# Side-chain substitutions in a minibinder against NusB

The site on NusB, a transcription termination protein from Pseudomonadota, posed a mixed chemical problem. Its helices displayed alanines, branched aliphatic residues and aromatic rings beside acidic and basic groups, so a binder had to cover nonpolar surface while accommodating charges of both signs.

Target sequence: MVREQRPIDAKVDGALAAGWPLARIEAVLRAIFRAGAYELMYRKDVPARVVITEYVDVAHGFYGGDEPGLVNAVLDAVAHEVRPAEFQGRDGTAEGAGRGRGRG

Starting 93-residue minibinder: NNYPKKSAKEILKMAEEIMEENVDKYAKEYKKFVKEKGLSPTDEEAIVVYRKLSSFGLHALLKLMAIYGVDVSDEELINFLEKVARRMKEAVQ

Co-folded model of the target and the binder:
Amino acid sequence: MVREQRPIDAKVDGALAAGWPLARIEAVLRAIFRAGAYELMYRKDVPARVVITEYVDVAHGFYGGDEPGLVNAVLDAVAHEVRPAEFQGRDGTAEGAGRGRGRG
Amino acid sequence: NNYPKKSAKEILKMAEEIMEENVDKYAKEYKKFVKEKGLSPTDEEAIVVYRKLSSFGLHALLKLMAIYGVDVSDEELINFLEKVARRMKEAVQ
Repeated sequence: MVREQRPIDAKVDGALAAGWPLARIEAVLRAIFRAGAYELMYRKDVPARVVITEYVDVAHGFYGGDEPGLVNAVLDAVAHEVRPAEFQGRDGTAEGAGRGRGRG
Repeated sequence: NNYPKKSAKEILKMAEEIMEENVDKYAKEYKKFVKEKGLSPTDEEAIVVYRKLSSFGLHALLKLMAIYGVDVSDEELINFLEKVARRMKEAVQ
């Protein structure tokens, strides 16, 4: 018994539970998930969307198929779990920061 | 099939060397971008570009992992990411 999993792997495994087990994903894709999850957990002064977009862009440098979409889905699930306050409003849509337009 | 076998420690060292050879170039690109756009380092657009340019180190490590078929542990990956972040921060000073 044993629960020696690292917190990062546990969050990534939870997000992958509806799809593929982490052990079957290529090492590159696993590293992208691990690094992205780390930043979502520990860089709280950076908006989750900024982190997710960065790692989706990294995945685009290595994959031309569905892998960047998978990165987006997995890291979005992690972000909802570890940063629920950024996703208030139940729809999961982040509101744009549309301040600053003046009006008469 | 002609690639010699490498350990995780060896590919991490290679990735660190690539990072050290390139960090000043990416820091200069960041500084040029924020100057041309009139941004402070705390503007979200500046933060996005800084992080995108800093991803070169992770790209190098991932490419070496793919070439040699070698994985790294969580701790090794995170330590490498923190090293790239520290070096980029120093270089943009």

All structures and binding effects described here were computed, and none was measured. A script chose the mutations, and each variant was compared with the baseline, the best design up to that point. Mutated residues belong to the binder, and their contact partners to NusB.

## 1. Glu44 to Met, Arg51 to Val, Asp74 to Arg

Glu44 grazed Val50, while Arg51 formed a salt bridge with Glu39 and Asp74 with Arg34. The variant ranked far worse, and no reliable pose emerged. Removing these charge pairs and placing arginine near target Arg34 probably contributed.

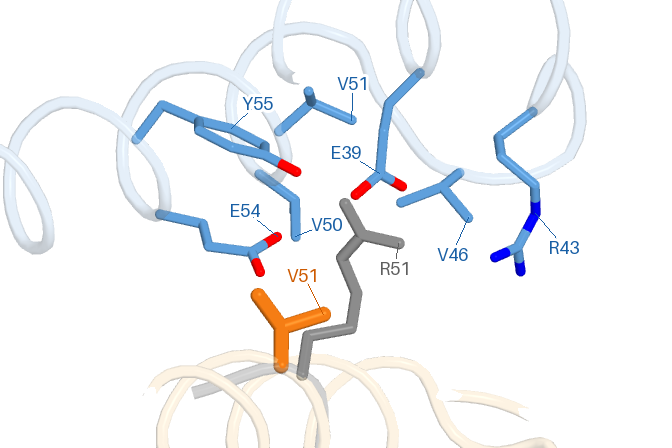
Arg51 to Val is overlaid on the earlier pose near target Glu39 and Glu54, with the old side chain gray, the new one orange and target residues blue. Each close-up shows one of several predicted models, with close polar atoms joined by dashes; a bond that most other predictions lack is treated as absent in the text.

## 2. Met65 to Leu, Asp71 to Tyr, Asp74 to His

Met65 lay against Ala27 and Ala31, and the aspartates paired with Arg30 and Arg34, respectively. The result was a predicted loss. Tyr71 still touched Ala27 and Arg30, but Leu65 and His74 made only marginal contact. Lost salt bridges and looser packing were plausible causes.

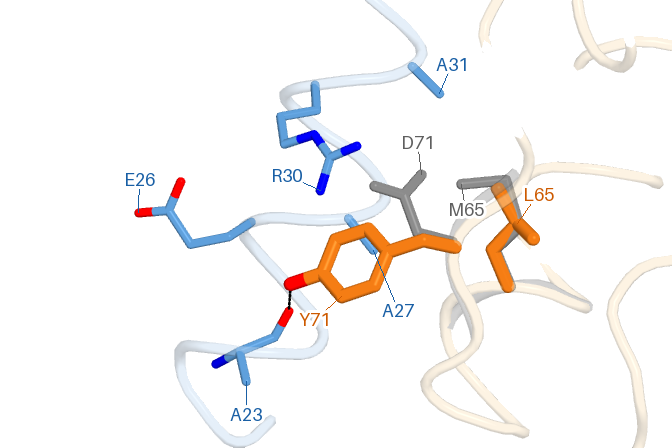
Asp71 to Tyr and Met65 to Leu appear near target Ala27, Arg30 and Ala31, with the old binder overlaid on the new pose.

## 3. Leu62 to Tyr, Asp74 to Lys, Ile78 to Tyr

Leu62 sat among target Val28, Ile32 and Phe62, Asp74 paired with Arg34, and Ile78 touched Tyr38. This variant came out far behind in the prediction. Tyr62 added a hydrogen bond to the Ala31 backbone, Lys74 paired with Asp9, and Tyr78 reached Ile8. These contacts did not explain the loss, although a polar ring may have suited the nonpolar patch poorly.

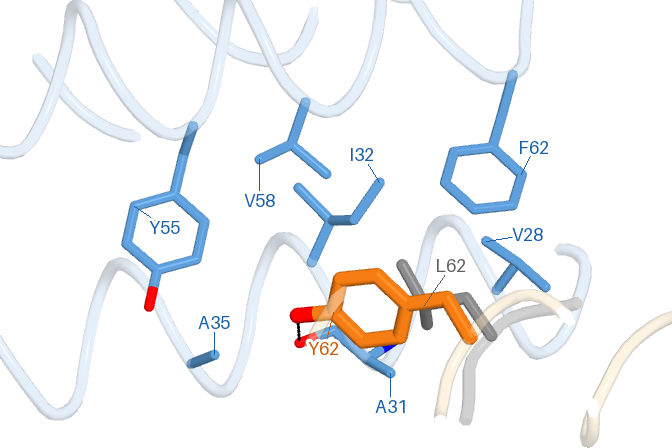
Leu62 to Tyr is shown among target Val28, Ala31, Ile32 and Phe62.

## 4. Arg51 to Val, Met65 to Tyr, Asp71 to Lys

Arg51 paired with Glu39 and Asp71 with Arg30, while Met65 covered Ala27 and Ala31. The combination ranked worse. In a shifted pose, Tyr65 kept the alanine contacts, but Val51 could form no salt bridge and Lys71 lay near the positive Arg30, suggesting an electrostatic penalty.

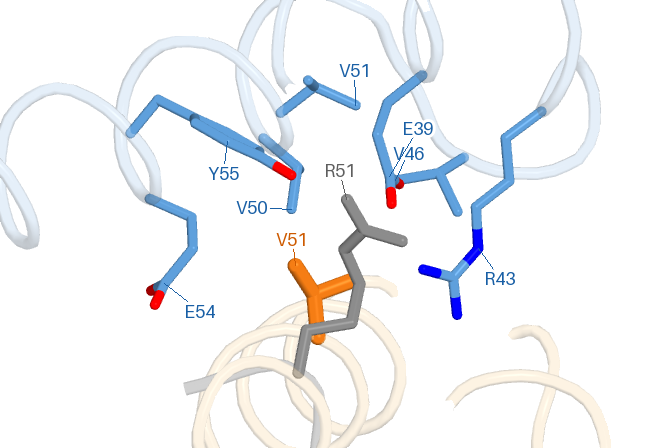
Arg51 to Val is shown near target Glu39, Val46, Val50 and Glu54.

## 5. Leu62 to Met, Asp74 to Thr, Leu77 to Tyr

Leu62 occupied the nonpolar patch, Asp74 paired with Arg34, and Leu77 rested on Ala31, Arg34 and Ala35. A large predicted loss followed. The complex could not be modelled with confidence, leaving the cause unresolved.

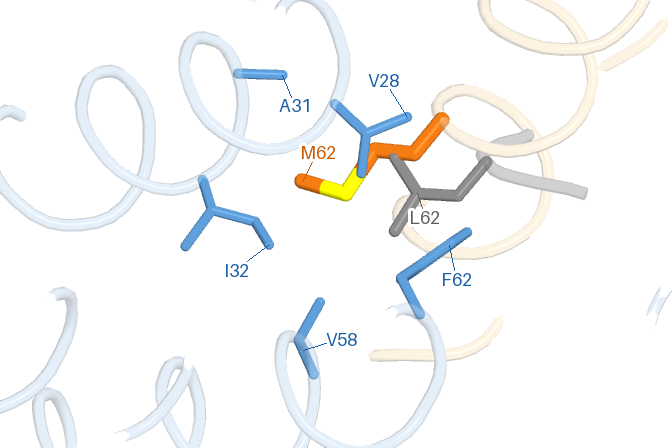
Leu62 to Met appears beside target Val28, Ile32 and Phe62.

## 6. Arg51 to Lys, Met65 to Trp, Glu82 to Trp

Arg51 paired with Glu39, Met65 covered Ala27 and Ala31, and Glu82 hydrogen-bonded to Tyr38. The prediction put this variant behind the baseline. Lys51 preserved the salt bridge and Trp65 the alanine contacts, whereas Trp82 only brushed Tyr38. The missing hydrogen bond was one possible contributor.

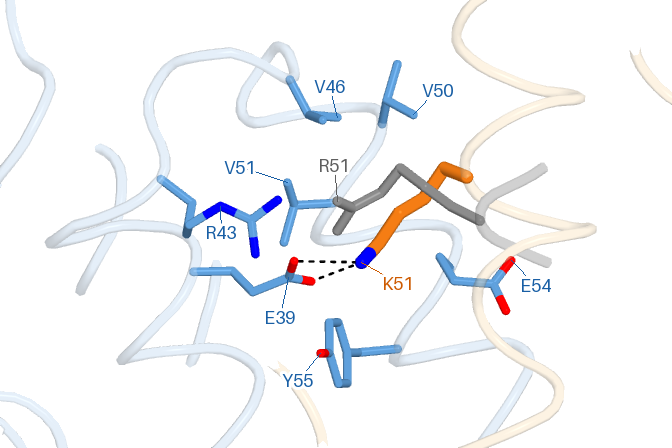
Arg51 to Lys is drawn with target Glu39, Val50 and Glu54.

## 7. Val48 to Ala, Leu77 to Phe, Glu82 to Gln

Val48 touched Val50, Leu77 lay over Ala31 and Ala35, and Glu82 hydrogen-bonded to Tyr38. The variant ranked far worse and lacked a dependable pose. Shrinking one nonpolar side chain while enlarging another may have spoiled the fit.

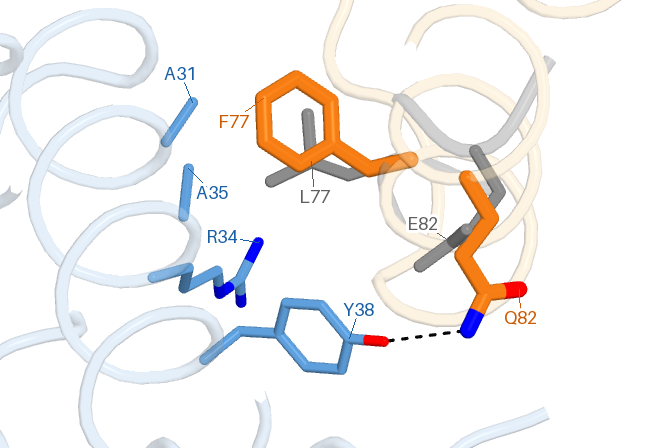
Leu77 to Phe and Glu82 to Gln appear near target Ala31, Ala35 and Tyr38.

## 8. Ser55 to Val, Leu62 to His, Ile78 to Val

Ser55 scarcely reached Glu54, Leu62 occupied the nonpolar patch, and Ile78 touched Tyr38. The predicted loss was large, and the binder's placement was uncertain. Polar histidine plausibly mismatched the patch, though its effect was not isolated.

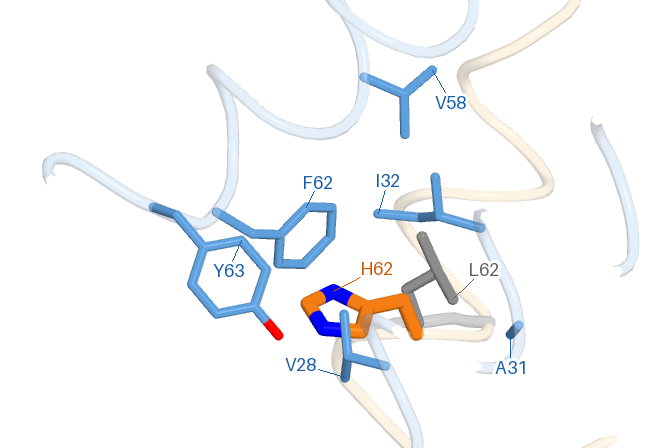
Leu62 to His is overlaid on the earlier pose near target Val28, Ile32 and Phe62.

## 9. Glu44 to Ala, Glu75 to Lys, Ile78 to Lys

Glu44 grazed Val50, Glu75 had no persistent partner, and Ile78 touched Tyr38. Together the mutations ranked worse. Lys78 still met Tyr38, while Ala44 and Lys75 made no lasting contact, so the contacts offered little explanation.

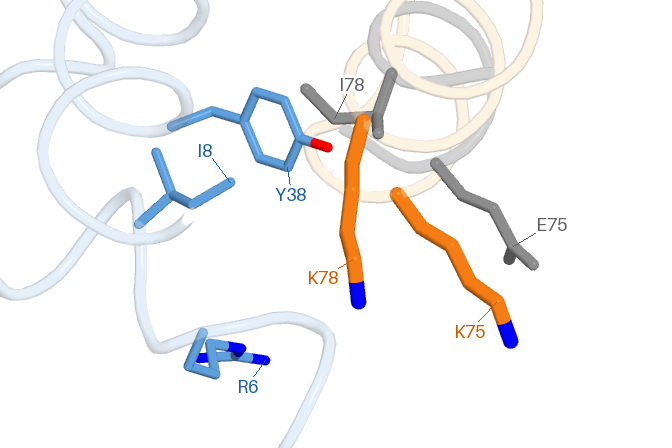
Ile78 to Lys and Glu75 to Lys are shown with target Arg6, Ile8 and Tyr38.

## 10. Leu62 to Asn, Asp74 to Arg, Glu75 to Lys

Leu62 contacted the nonpolar patch and Asp74 paired with Arg34, while Glu75 lacked a stable partner. The variant fell far behind in the prediction, without a credible pose. An amide among hydrophobic groups and a reversed charge beside target Arg34 were likely liabilities.

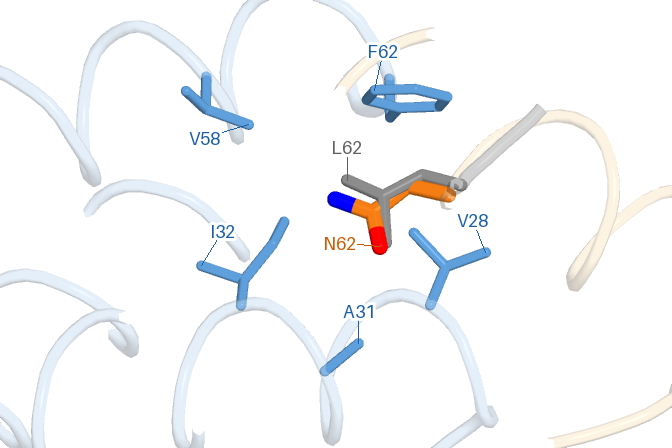
Leu62 to Asn is overlaid on the earlier pose beside target Val28, Ile32 and Phe62.

## 11. Pro41 to Glu, Asp71 to Glu, Ala85 to Arg

Pro41, in a loop, and Ala85, in the third helix, made no steady contact; loop residue Asp71 touched Ala27 and paired with Arg30. This variant gave a predicted gain and became the baseline. Glu41 stayed free, Glu71 kept the existing contacts, and Arg85 formed salt bridges with Glu39 and Glu54. Its long cationic side chain probably helped by reaching this acidic region, although it was not tested alone.

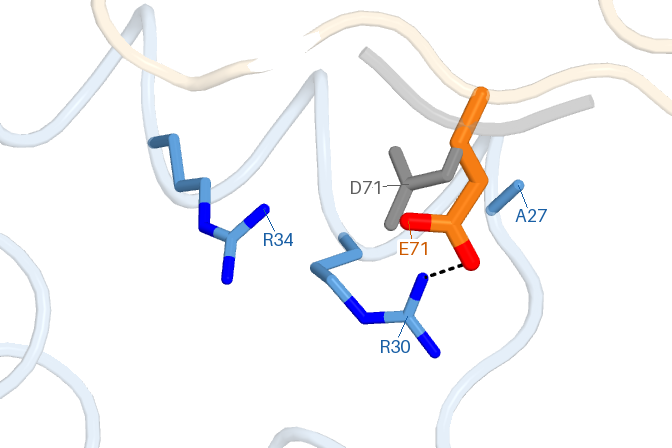
Asp71 to Glu is shown with target Ala27, Arg30 and Arg34.

## 12. Gly57 to Ser, His59 to Ser, Leu64 to Tyr

Of these second-helix residues, only His59 consistently touched NusB, at Val58 in the current baseline. The variant ranked far better, and all three mutations were carried forward. Ser59 merely skimmed target Val58 and Phe62, Ser57 and Tyr64 had no steady partners, and binder Arg85 lost its bridge to Glu54. The contacts did not explain the gain; relieved crowding or altered packing within the binder remained possibilities.

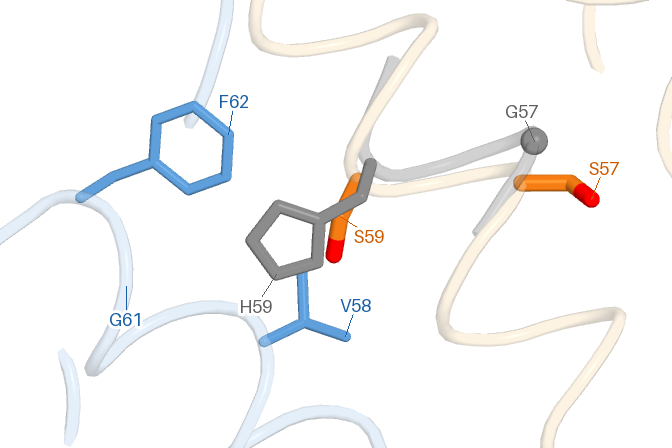
His59 to Ser and Gly57 to Ser appear with target Val58, Gly61 and Phe62.

## 13. Leu58 to Phe, Met65 to Leu, Leu81 to Lys

Leu58 touched Tyr55, Met65 covered Ala27 and Ala31, and Leu81 met Ala35. A large predicted loss resulted. Phe58 spread onto Ala35 and Val58, and Lys81 paired with Glu39 and Glu54, but Leu65 lost contact and binder Leu77 left Ala35. The new salt bridges apparently could not offset disrupted packing over the alanines.

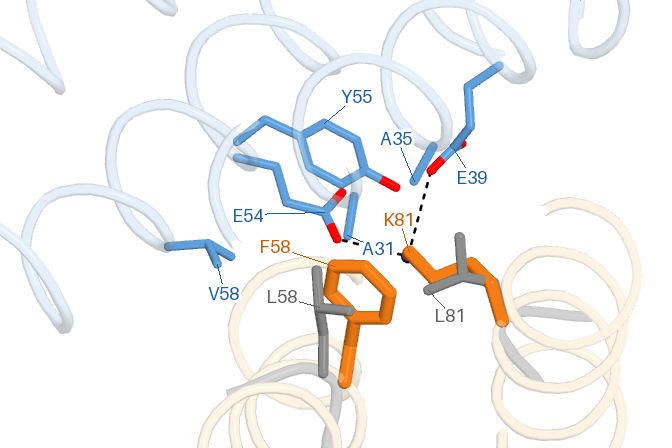
Leu81 to Lys and Leu58 to Phe appear near target Ala35, Glu39, Glu54 and Tyr55, with the old binder overlaid on the new pose.

## 14. Ser57 to Gly, Ser59 to His, Arg85 to Ala

Ser57 had no stable partner, Ser59 skimmed Val58 and Phe62, and Arg85 paired with Glu39. These reversions ranked far worse. His59 returned to Val58, and Ala85 only grazed Arg43. This suggested that at least one of the replaced residues mattered, without identifying which.

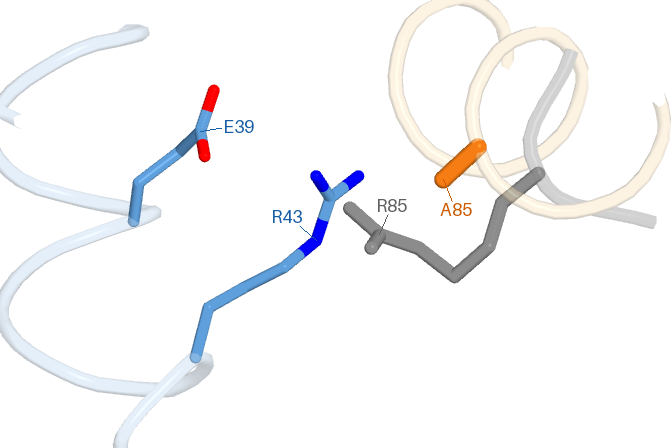
Arg85 to Ala is drawn beside target Glu39 and Arg43.

## 15. Glu44 to Tyr, Leu77 to Phe, Glu82 to Tyr

In this baseline, Glu44 paired with Arg49, Leu77 covered Ala31 and Ala35, and Glu82 engaged Tyr38 and Arg43. The variant came out far behind in the prediction. Phe77 kept the alanine contacts, Tyr44 moved onto Pro47, and Tyr82 disengaged. Removing carboxylates opposite target arginines was probably costly.

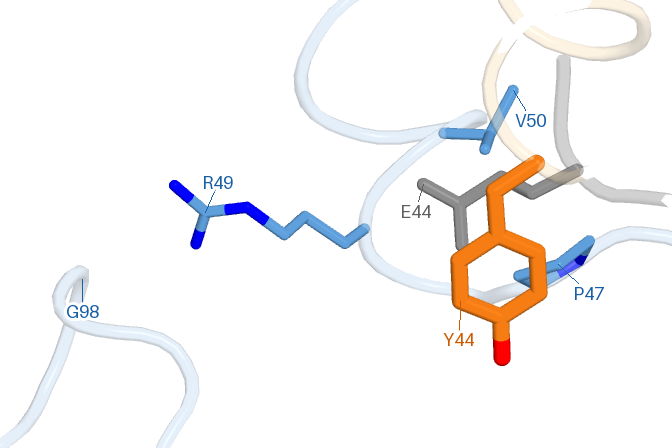
Glu44 to Tyr is shown near target Pro47, Arg49 and Val50.

## 16. Glu44 to Trp, Leu77 to Trp, Leu81 to Phe

Glu44 paired with Arg49, Leu77 touched Ala31, and both leucines met Ala35. The predicted loss was large. Trp44 lay on Pro47 and Val50, Trp77 retained only Ala35, and Phe81 shifted to Glu39. Binder Met65 also lost its alanine contacts, suggesting that the bulky rings held the helices apart.

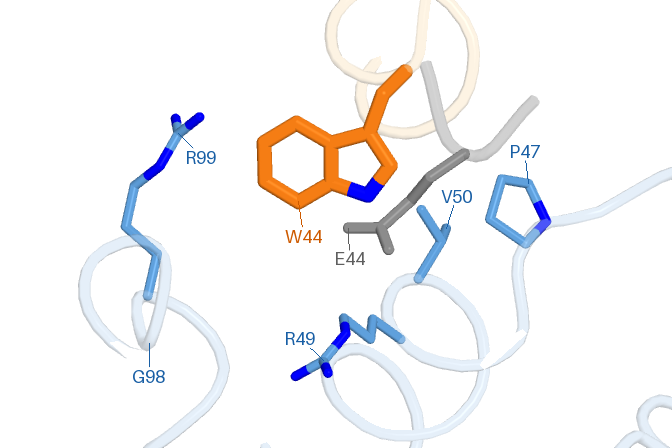
Glu44 to Trp appears beside target Pro47, Arg49 and Val50.

## 17. Glu44 to Tyr, Lys63 to Ile, Ile78 to Asn

Glu44 paired with Arg49, Lys63 touched target Phe62, and Ile78 met Tyr38. This variant ranked far worse. Ile63 and Asn78 kept those partners, but Tyr44 touched only Val50, and binder Met65 left Ala27. The lost salt bridge and a more polar neighbour for Tyr38 may both have contributed.

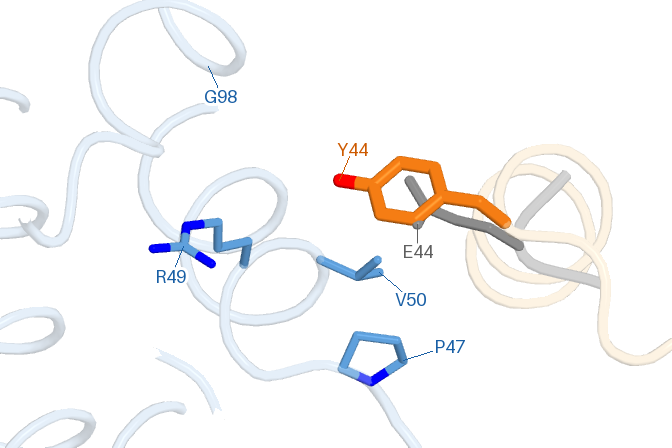
Glu44 to Tyr is drawn with target Pro47, Arg49 and Val50.

## The best design and what the predictions favored

Variant 12 was the best overall and ranked far better than the start. It carried Pro41 to Glu, Gly57 to Ser, His59 to Ser, Leu64 to Tyr, Asp71 to Glu and Ala85 to Arg, and its interface was predicted with confidence.

Final sequence: NNYPKKSAKEILKMAEEIMEENVDKYAKEYKKFVKEKGLSETDEEAIVVYRKLSSFSLSALLKYMAIYGVEVSDEELINFLEKVRRRMKEAVQ

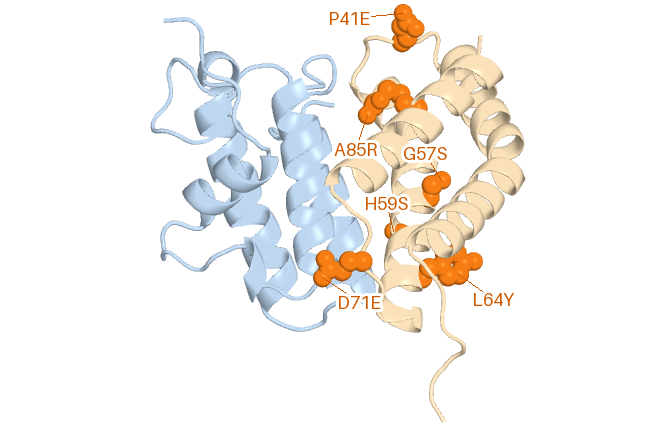
The final complex shows NusB in pale blue and the binder in pale orange, with side chains that differ from the start as orange spheres.

Because mutations came in groups, preferences at single positions remained inferences. The predictions favored an aliphatic centre: binder Leu62 against target Val28, Ile32 and Phe62, and binder Met65, Leu77 and Leu81 across target Ala27, Ala31 and Ala35. Binder Val48, Leu58 and Ile78 extended this packing to Val50, Tyr55 and Tyr38, respectively.

Around that centre, they favored complementary charges. Acidic binder residues at 44, 71, 74 and 82 faced target Arg49, Arg30, Arg34 and Arg43, respectively, with Glu82 also hydrogen-bonding to Tyr38. Binder arginines at 51 and 85 engaged the acidic region around target Glu39. Ser57, Ser59 and Tyr64 in the binder were favored as a set despite little direct contact.

The predictions disfavored combinations that removed or reversed these charges, put polar groups into the nonpolar centre, or placed aromatic rings over the target's alanines, even when new contacts appeared.